A binder at this site has to solve a mixed chemical problem: it must cover a patch of alanines and leucines while accommodating the arginines and glutamates around it, whose charges are costly to take out of water. The target was a transcription regulator PadR N-terminal domain-containing protein from the Terrabacteria group, and the binder was a nanobody (VHH).

Target sequence: MARTMSEPTYFILAALLDGPSHGYGVIKLAEQESGGRVRLAVGTLYGALDRLAGAGLVELDREETVQGRPRRYYRITPAGREAVTAEAERMRQAARAVTRRISPRTAQA

Starting nanobody: QLQLVESGGGLVQAGGSMRLSCAASRNTDNFNMGWHRQAPGKQRELVAKIYRSHTTYADSVKGRFTISRDNTKNTVYLQMNSLKVEDTAVYYCAALDVLTLDDYWGQGTQVTVSS

Here is the predicted structure of the unmutated complex.
């Protein structure tokens, strides 16, 4: 089976590139930037964040109480930043395999 | 389908040094490789991890332990200097796939530090 980063993982990490965030901020950004393909329920998101933390790609930034309920903020680690950047480059190279072949005819002159 | 085999553990006097090795069955470039340890009666704890050029150390080992890797041998090392009795534990190699988030563990190697 091919080993690739899932779209939900990719967009969760991408959403954390600009700083720590809590679940609702990540959910909204992931949906926006995926063009609607990644729509995460809150429980699914926090399960994914726990697995990402276990892999060393994110970590708890802080925990605070909002209206009597805990709110956890996560941040991307340096390892996480490199992992998502490497995956972005892999996808860029894959896209070039197509776009090079449908480029304007100037290369044929 | 990654297999990890630790070696290099044993008995060492306090103040001494020891190097652990973790041989992986294939390339580990997309794995966050690490060492964890479990002392008797305690929970397993992270010691060090390495992903590409990024390293992380537990506070209790900073300045004494160094994690490194040799990609040509698919091997990760833990150099342990200035060993203390409290470093006595079973040391486990772990590989955490940064793409799939699957984890893989070795069977562990005993490190015993005597005074």
């Amino acid at each position: 089976m091919a080993r690739t980063m899932s779209e939900p993982t990719y967009f969760i990490l991408a959403a954390l590139l600009d700083g720590p965030s809590h679940g609702y901020g990540v959910i909204k950004l992931a949906e926006q930037e995926s063009g609607g393909r990644v729509r995460l329920a809150v429980g699914t998101l926090y399960g994914a964040l726990d697995r990402l933390a276990g892999a060393g790609l994110v970590e708890l930034d802080r925990e605070e109480t909002v209206q009597g309920r805990p709110r956890r903020y996560y941040r991307i680690t340096p390892a996480g930043r490199e992992a998502v950047t490497a995956e972005a480059e892999r996808m860029r190279q894959a896209a070039r395999a197509v776009t090079r072949r449908i480029s304007p005819r100037t290369a044929q002159a | 389908q990654l297999q990890l085999v630790e070696s290099g553990g044993g008995l060492v006097q306090a103040g001494g040094s020891m190097r652990l090795s973790c041989a992986a069955s294939r390339n580990t470039d997309n794995f966050n490789m690490g060492w964890h340890r479990q002392a008797p009666g305690k929970q397993r704890e992270l010691v060090a991890k390495i992903y590409r050029s990024h390293t992380t150390y537990a506070d209790s080992v900073k300045g004494r332990f160094t994690i490194s890797r040799d990609n040509t041998k698919n091997t990760v090392y833990l150099q342990m200097n200035s060993l203390k009795v409290e470093d006595t534990a079973v040391y486990y190699c772990a590989a955490l796939d940064v793409l799939t988030l699957d984890d893989y563990w070795g069977q562990g190697t005993q490190v015993t530090v005597s005074s």

Every effect reported here rests on a computed assessment of a predicted structure, so neither structures nor outcomes were measured. Numbering runs sequentially along each chain and follows no antibody scheme. All mutations were in the binder, and each mutant was made from the working design, the best one up to that point.

## Mutant 1

Computed for Arg26Lys, Asn30Thr, Asp97Ser and Leu101Arg: much weaker binding to the target. In CDR3, Asp97 had formed a salt bridge with target Arg3, and Leu101 had rested against target Arg51 and Leu52. In CDR1, Arg26 and Asn30 had lain near target Arg3. The mutant could not be placed reliably, but losing a salt bridge and setting a positive charge beside target Arg51 are both plausible costs.

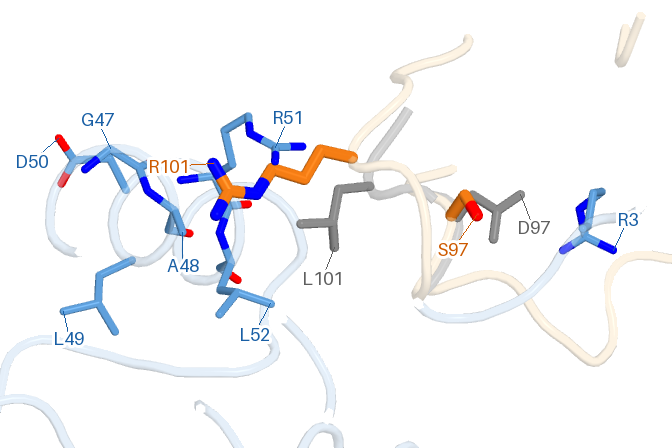
Leu101Arg and Asp97Ser overlaid on the earlier pose, with old side chains gray, new ones orange, and target residues, including Arg3, Arg51 and Leu52, blue. These views use one predicted model apiece and draw its polar contacts as dashes; some don't hold up in repeat predictions, and the text doesn't count them.

## Mutant 2

The predicted consequence of Leu96Gln and Val98Asn was greatly weakened binding. These CDR3 residues had covered the nonpolar patch, Leu96 at target Ala55 and Val98 at target Leu57 and Ala83. No dependable complex emerged, perhaps because the new amides would shed water against side chains that offer no hydrogen bonds in return.

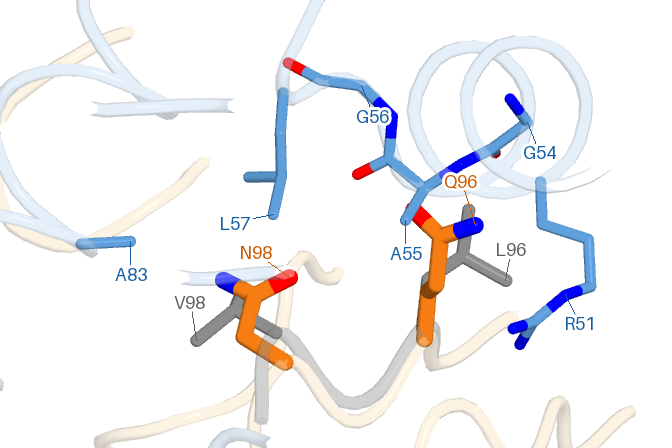
Val98Asn and Leu96Gln overlaid on the earlier pose, with target Ala55, Leu57 and Ala83.

## Mutant 3

Asn32Trp, Ser53His, Leu96Trp and Leu101Glu probably left the binder holding the target far less tightly, as modelled. Asn32 had hydrogen-bonded to the backbone of target Ala55, which Leu96 also touched, and Ser53 had grazed target Glu82. The new arrangement was uncertain. The tryptophans may have crowded target Ala55, and glutamate would poorly replace Leu101 against target Leu52.

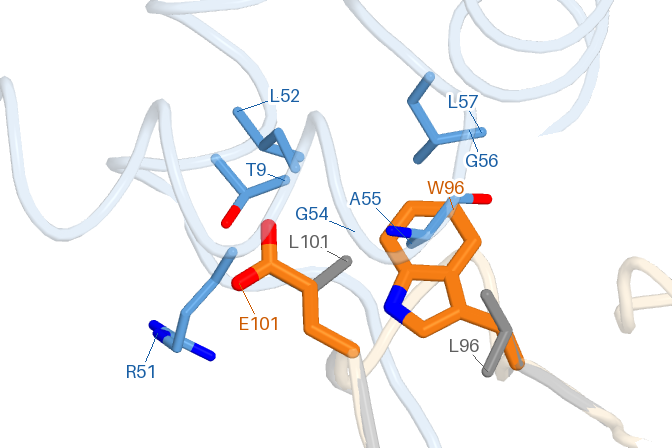
Leu101Glu and Leu96Trp overlaid on the earlier pose, with target Arg51, Leu52 and Ala55.

## Mutant 4

Predicted binding with Arg26Asn, Leu96Phe, Asp97Ser and Thr100Gly worsened sharply, and no convincing pose remained. Removing Arg26 should have eased repulsion from target Arg3, but the side chains that had paired with that arginine (Asp97) and leaned on it (Thr100) were gone too. Phenylalanine may also have been too bulky over target Ala55.

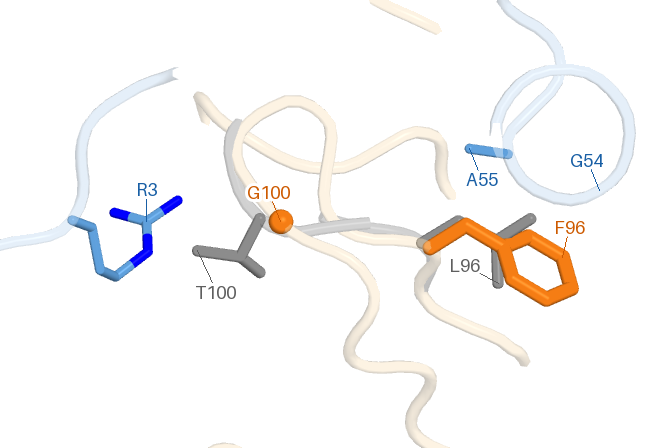
Thr100Gly and Leu96Phe overlaid on the earlier pose, with target Arg3, Gly54 and Ala55.

## Mutant 5

Computed for Asn30Tyr: weaker binding to the target. Asparagine at this CDR1 position had only brushed target Arg3, and tyrosine did the same. The ring gained no packing, and the contacts did not explain the decline.

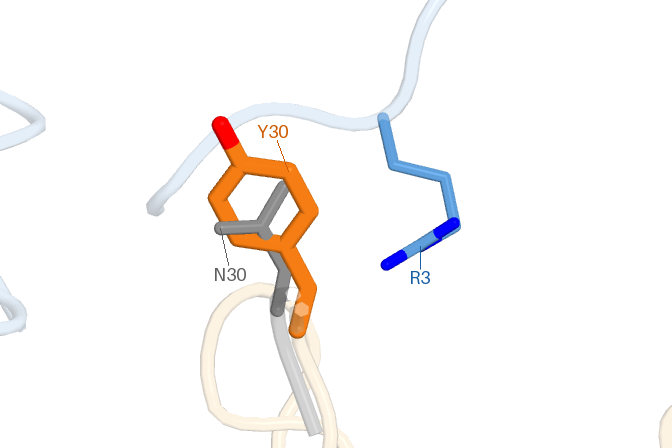
Asn30Tyr with target Arg3.

## Mutant 6

The modelled consequence of Asn32Val and Leu96Ile was strengthened binding, and both mutations entered the working design. Val32 gave up the hydrogen bond to the backbone of target Ala55 and touched that residue only lightly, while Ile96 kept the packing against it. Binder Leu99 gained contact with target Thr4. Compact, β-branched side chains may suit the surface around this alanine, although neither mutation was tested alone.

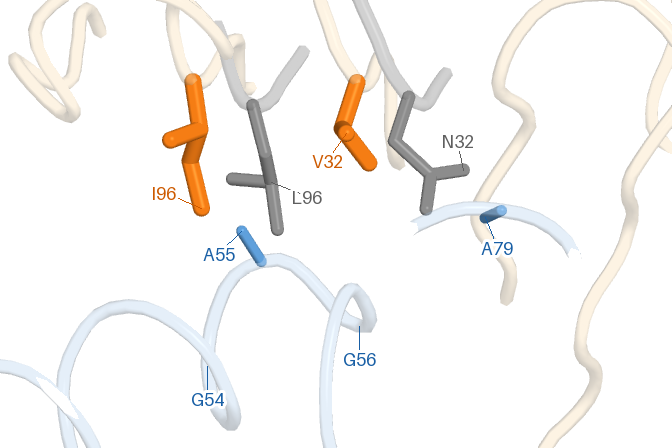
Leu96Ile and Asn32Val with target Gly54, Ala55, Gly56 and Ala79.

## Mutant 7

By prediction, Ile96Leu and Leu101His probably left the binder attached much less tightly. Its placement was unreliable. Leucine at position 96 had been compatible with target Ala55 in the starting design, so suspicion falls more on His101, a polar ring replacing an aliphatic contact with target Arg51 and Leu52.

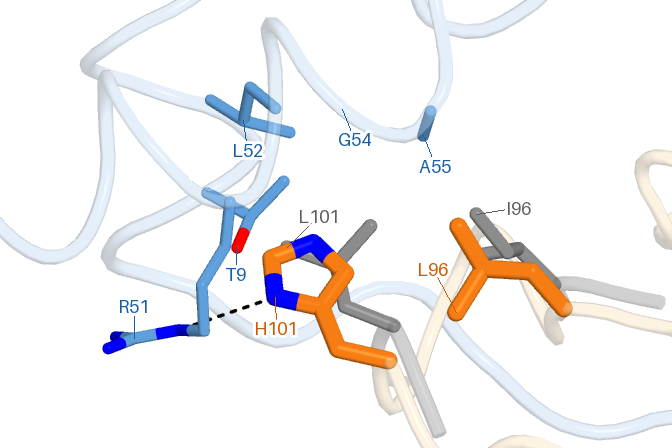
Leu101His and Ile96Leu with target Arg51, Leu52 and Ala55.

## Mutant 8

Computed binding with Arg52Tyr and Asp97Glu worsened greatly. Arg52 in CDR2 had lain against target Glu82 in a salt bridge, which tyrosine cannot form. Glu97 kept the charge that had paired with target Arg3, but on a longer side chain. With no trustworthy structure, the loss could not be assigned to either mutation.

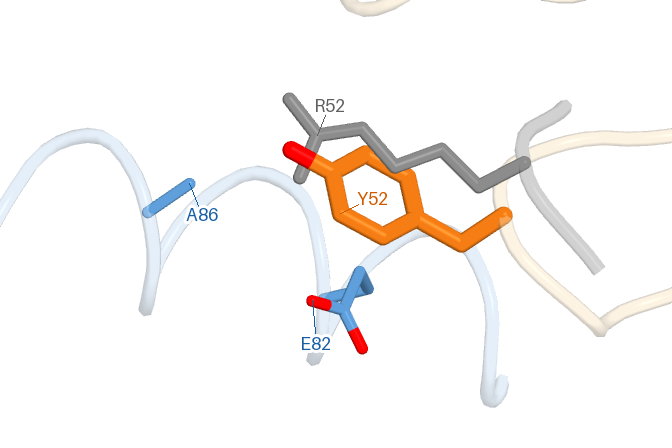
Arg52Tyr with target Glu82 and Ala86.

## Mutant 9

Computed for Lys49Ile, Tyr51Arg, Asp97Gly and Leu101Asp: far weaker binding. Lys49 had skimmed target Ala53 through Gly56, and Tyr51 had covered target Ala79, Glu82 and Ala83. No clear binding mode was found. Likely liabilities were the charges at packing positions 51 and 101 and the loss of Asp97 as a partner for target Arg3.

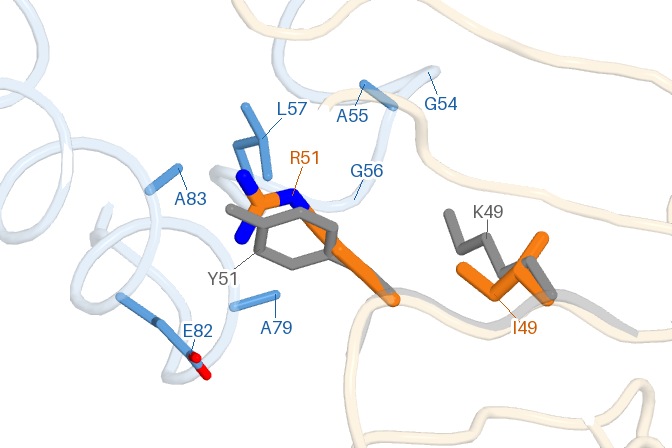
Tyr51Arg and Lys49Ile overlaid on the earlier pose, with target Gly54, Ala55, Ala79, Glu82 and Ala83.

## Mutant 10

The predicted consequence of Lys49Arg was strengthened binding, and the mutation was carried forward. Like lysine, arginine at this CDR2 position made only glancing contact with target Ala53 through Gly56. That stretch ends a helix, where free backbone carbonyls could favor a broad guanidinium group, but the contacts themselves showed no clear gain.

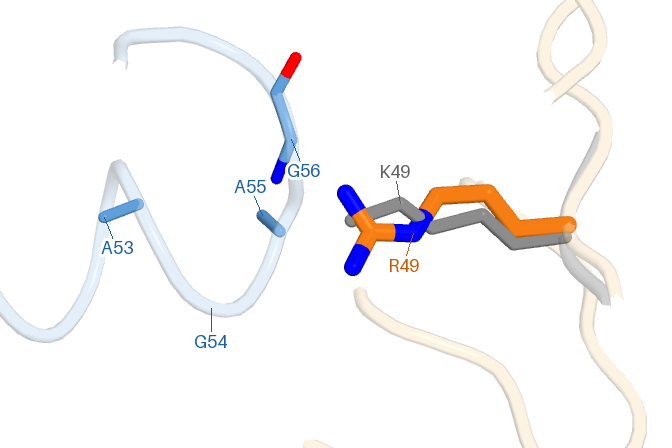
Lys49Arg with target Ala53, Gly54, Ala55 and Gly56.

## Mutant 11

Leu99Arg and Leu101Asp probably left the binder with a far looser hold, as computed. Leu99 had nestled against target Arg3, Thr4 and Met5, and Leu101 against target Arg51 and Leu52. The mutant had no well-defined position. Although aspartate could in principle pair with target Arg51, charges seemed a poor exchange for this nonpolar packing.

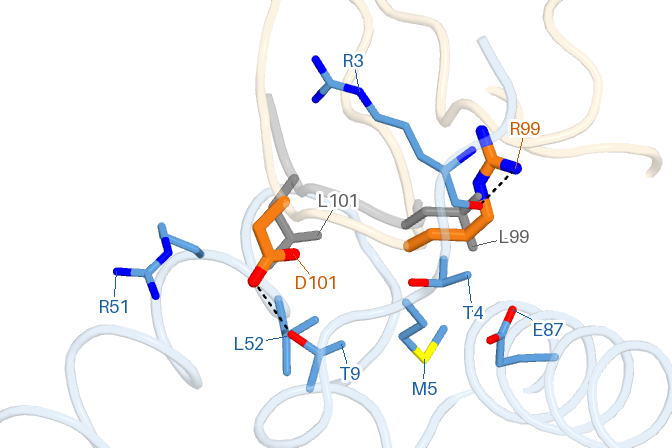
Leu99Arg and Leu101Asp with target Arg3, Thr4, Met5, Arg51 and Leu52.

## Mutant 12

Predicted binding with Asn30Asp, Thr55Pro, Asp97Ser and Asp102Asn held about level, and the working design stayed as it was. Ser97 lost the salt bridge to target Arg3, Asn102 lost a faint contact with target Arg51, and binder position 55 still had no steady partner. Meanwhile, Asp30 formed a salt bridge with target Arg90, and binder Arg49 hydrogen-bonded to the backbone of target Gly54. Gains and losses may have cancelled.

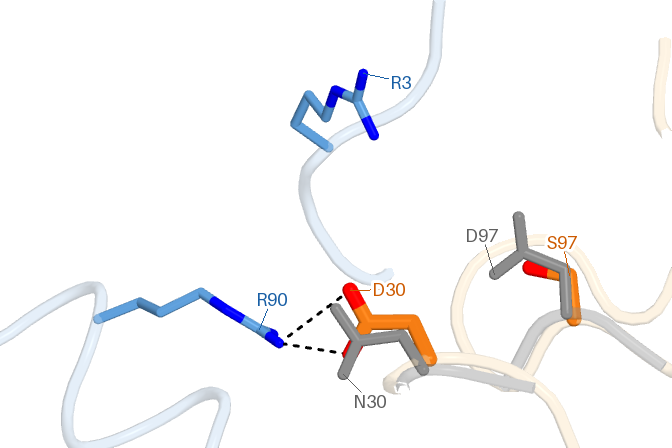
Asn30Asp and Asp97Ser with target Arg3 and Arg90.

## Mutant 13

Computed for Arg52Asn, His54Leu, Ile96Trp and Thr100Ile: much weaker binding. His54 had sat against target Pro78, Ala79 and Glu82, hydrogen-bonding to the glutamate that Arg52 also engaged. Thr100 had made a backbone hydrogen bond to target Arg51. The new geometry was unresolved, but depriving target Glu82 of these polar partners and crowding target Ala55 with tryptophan could both have contributed.

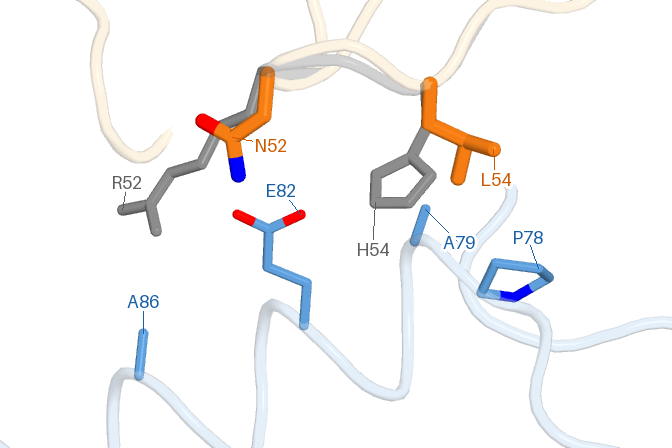
His54Leu and Arg52Asn overlaid on the earlier pose, with target Pro78, Ala79 and Glu82.

## Mutant 14

The expected consequence of Tyr51Leu, Ile96Leu, Thr100Gln and Leu101Trp was severely weakened binding. No credible complex was obtained. Position 51 lost the ring that had covered target Ala79, Glu82 and Ala83, while position 101 gained a large one where leucine had met target Arg51 and Leu52. Both remained hydrophobic, suggesting that shape matters too, though the other mutations may share the blame.

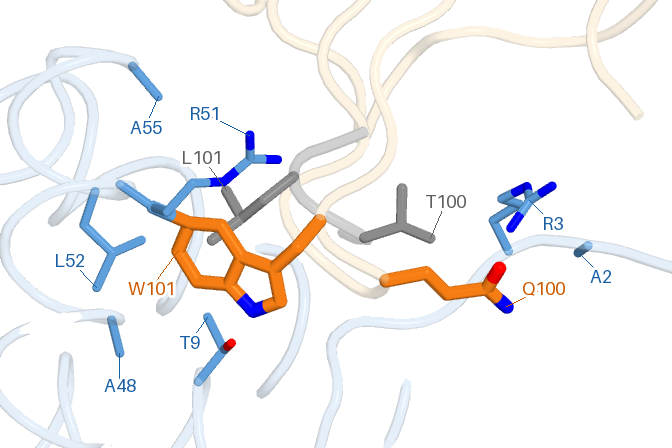
Leu101Trp and Thr100Gln with target Arg3, Arg51 and Leu52.

## Mutant 15

Leu101Val and Asp102Phe probably left the binder bound far less tightly, according to the prediction. Val101 still lay against target Arg51 and Leu52, Phe102 lost aspartate's light touch on target Arg51, and binder Arg49 gained a hydrogen bond to the backbone of target Gly54. These modest changes hardly explain so large a drop. Valine may have filled the space less well, or the lost negative charge may have mattered.

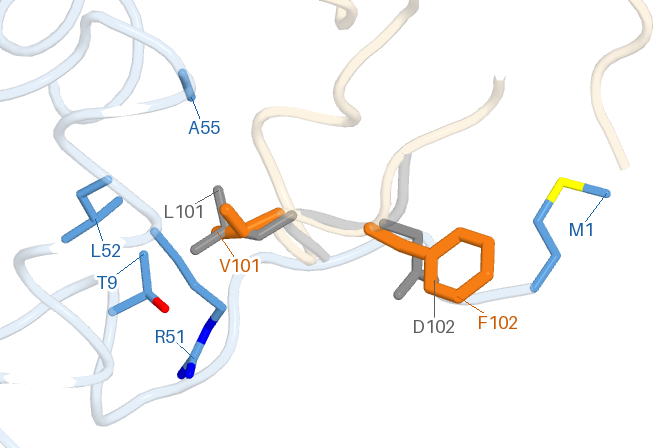
Leu101Val and Asp102Phe with target Thr9, Arg51, Leu52 and Ala55.

## Mutant 16

Modelled binding with Arg49Glu, Tyr51Asn, Leu99Tyr and Thr100Met worsened greatly, leaving the binder's position in doubt. Glu49 reversed the charge beside the helix end at target Gly54, where it might be repelled. Asn51 removed the ring covering target Ala79 and Ala83, and larger side chains replaced Leu99 near target Met5 and Thr100 near target Arg51. Their effects could not be separated.

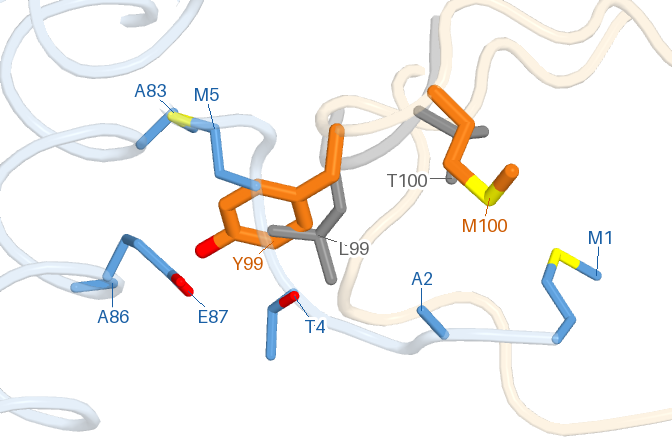
Leu99Tyr and Thr100Met overlaid on the earlier pose, with target Thr4, Met5, Ala83 and Glu87.

## Mutant 17

Computed for Thr56Asp: essentially unaltered binding, so the mutation was not adopted. Neither side chain at this CDR2 position made lasting contact with the target, which likely explains why the added charge mattered little.

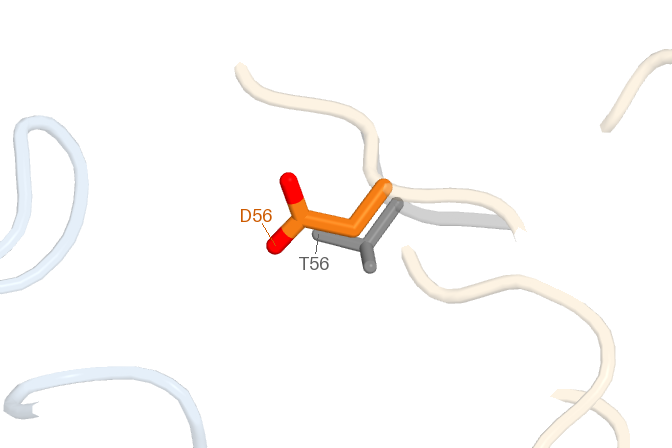
Thr56Asp, with no target residue near enough to be drawn.

## Mutant 18

The predicted consequence of Asn30Asp, Ser53Gln, Thr56Asp and Asp103Thr was strengthened binding, and all were kept. Where Asn30 had only brushed target Arg3, Asp30 formed salt bridges with target Arg3 and Arg90. Gln53, like serine, grazed target Glu82, and binder positions 56 and 103 had no steady partners. Binder Arg49 gained a hydrogen bond to the backbone of target Gly54, while binder Arg52 came near the like charge of target Arg90. The new salt bridges are an attractive explanation, but Asn30Asp was never tested alone.

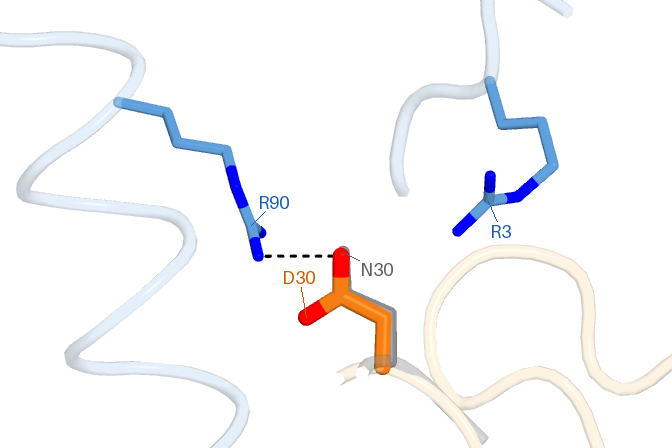
Asn30Asp with target Arg3 and Arg90.

## What the predictions favor

Mutant 18 was the best design overall, with predicted binding far stronger than at the start. It carried Asn30Asp, Asn32Val, Lys49Arg, Ser53Gln, Thr56Asp, Leu96Ile and Asp103Thr.

Final nanobody: QLQLVESGGGLVQAGGSMRLSCAASRNTDDFVMGWHRQAPGKQRELVARIYRQHTDYADSVKGRFTISRDNTKNTVYLQMNSLKVEDTAVYYCAAIDVLTLDTYWGQGTQVTVSS

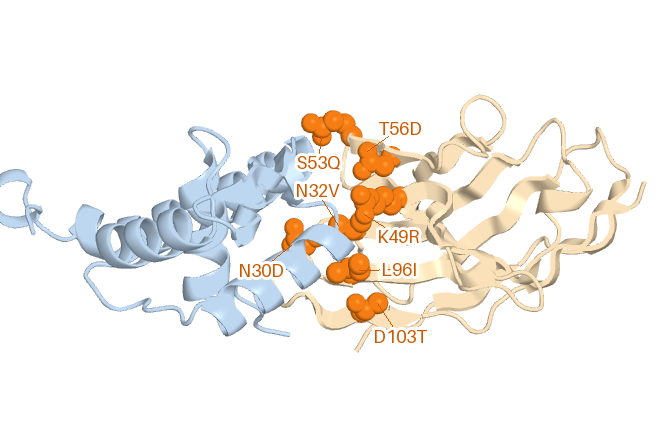
The final complex, with the target pale blue, the binder pale orange and the side chains that differ from the start as orange spheres.

The predictions favor an aliphatic center on the binder: Val32 and Ile96 on target Ala55, Val98 on target Leu57 and Ala83, Leu99 on target Arg3 and Met5, and Leu101 on target Arg51 and Leu52. Beside it, they favor the ring of Tyr51 over target Ala79 and Ala83, with binder Arg52 and His54 supplying a salt bridge and a hydrogen bond to target Glu82.

At the rim, they favor arginine over lysine at binder position 49, the only gain traced to a single mutation, and acidic residues facing the target's arginines: Asp30 toward Arg3 and Arg90, and Asp97 toward Arg3. Loss of Asp97 was tolerated only in a mutant that also carried Asp30.

They disfavor tyrosine at binder position 30, polar or charged replacements for the CDR3 aliphatic residues, aromatic bulk at position 96, a different size at position 101, and removal of Tyr51 or the partners of target Glu82. All but the first of these warnings came from combined mutations, so they apply less certainly to any one position.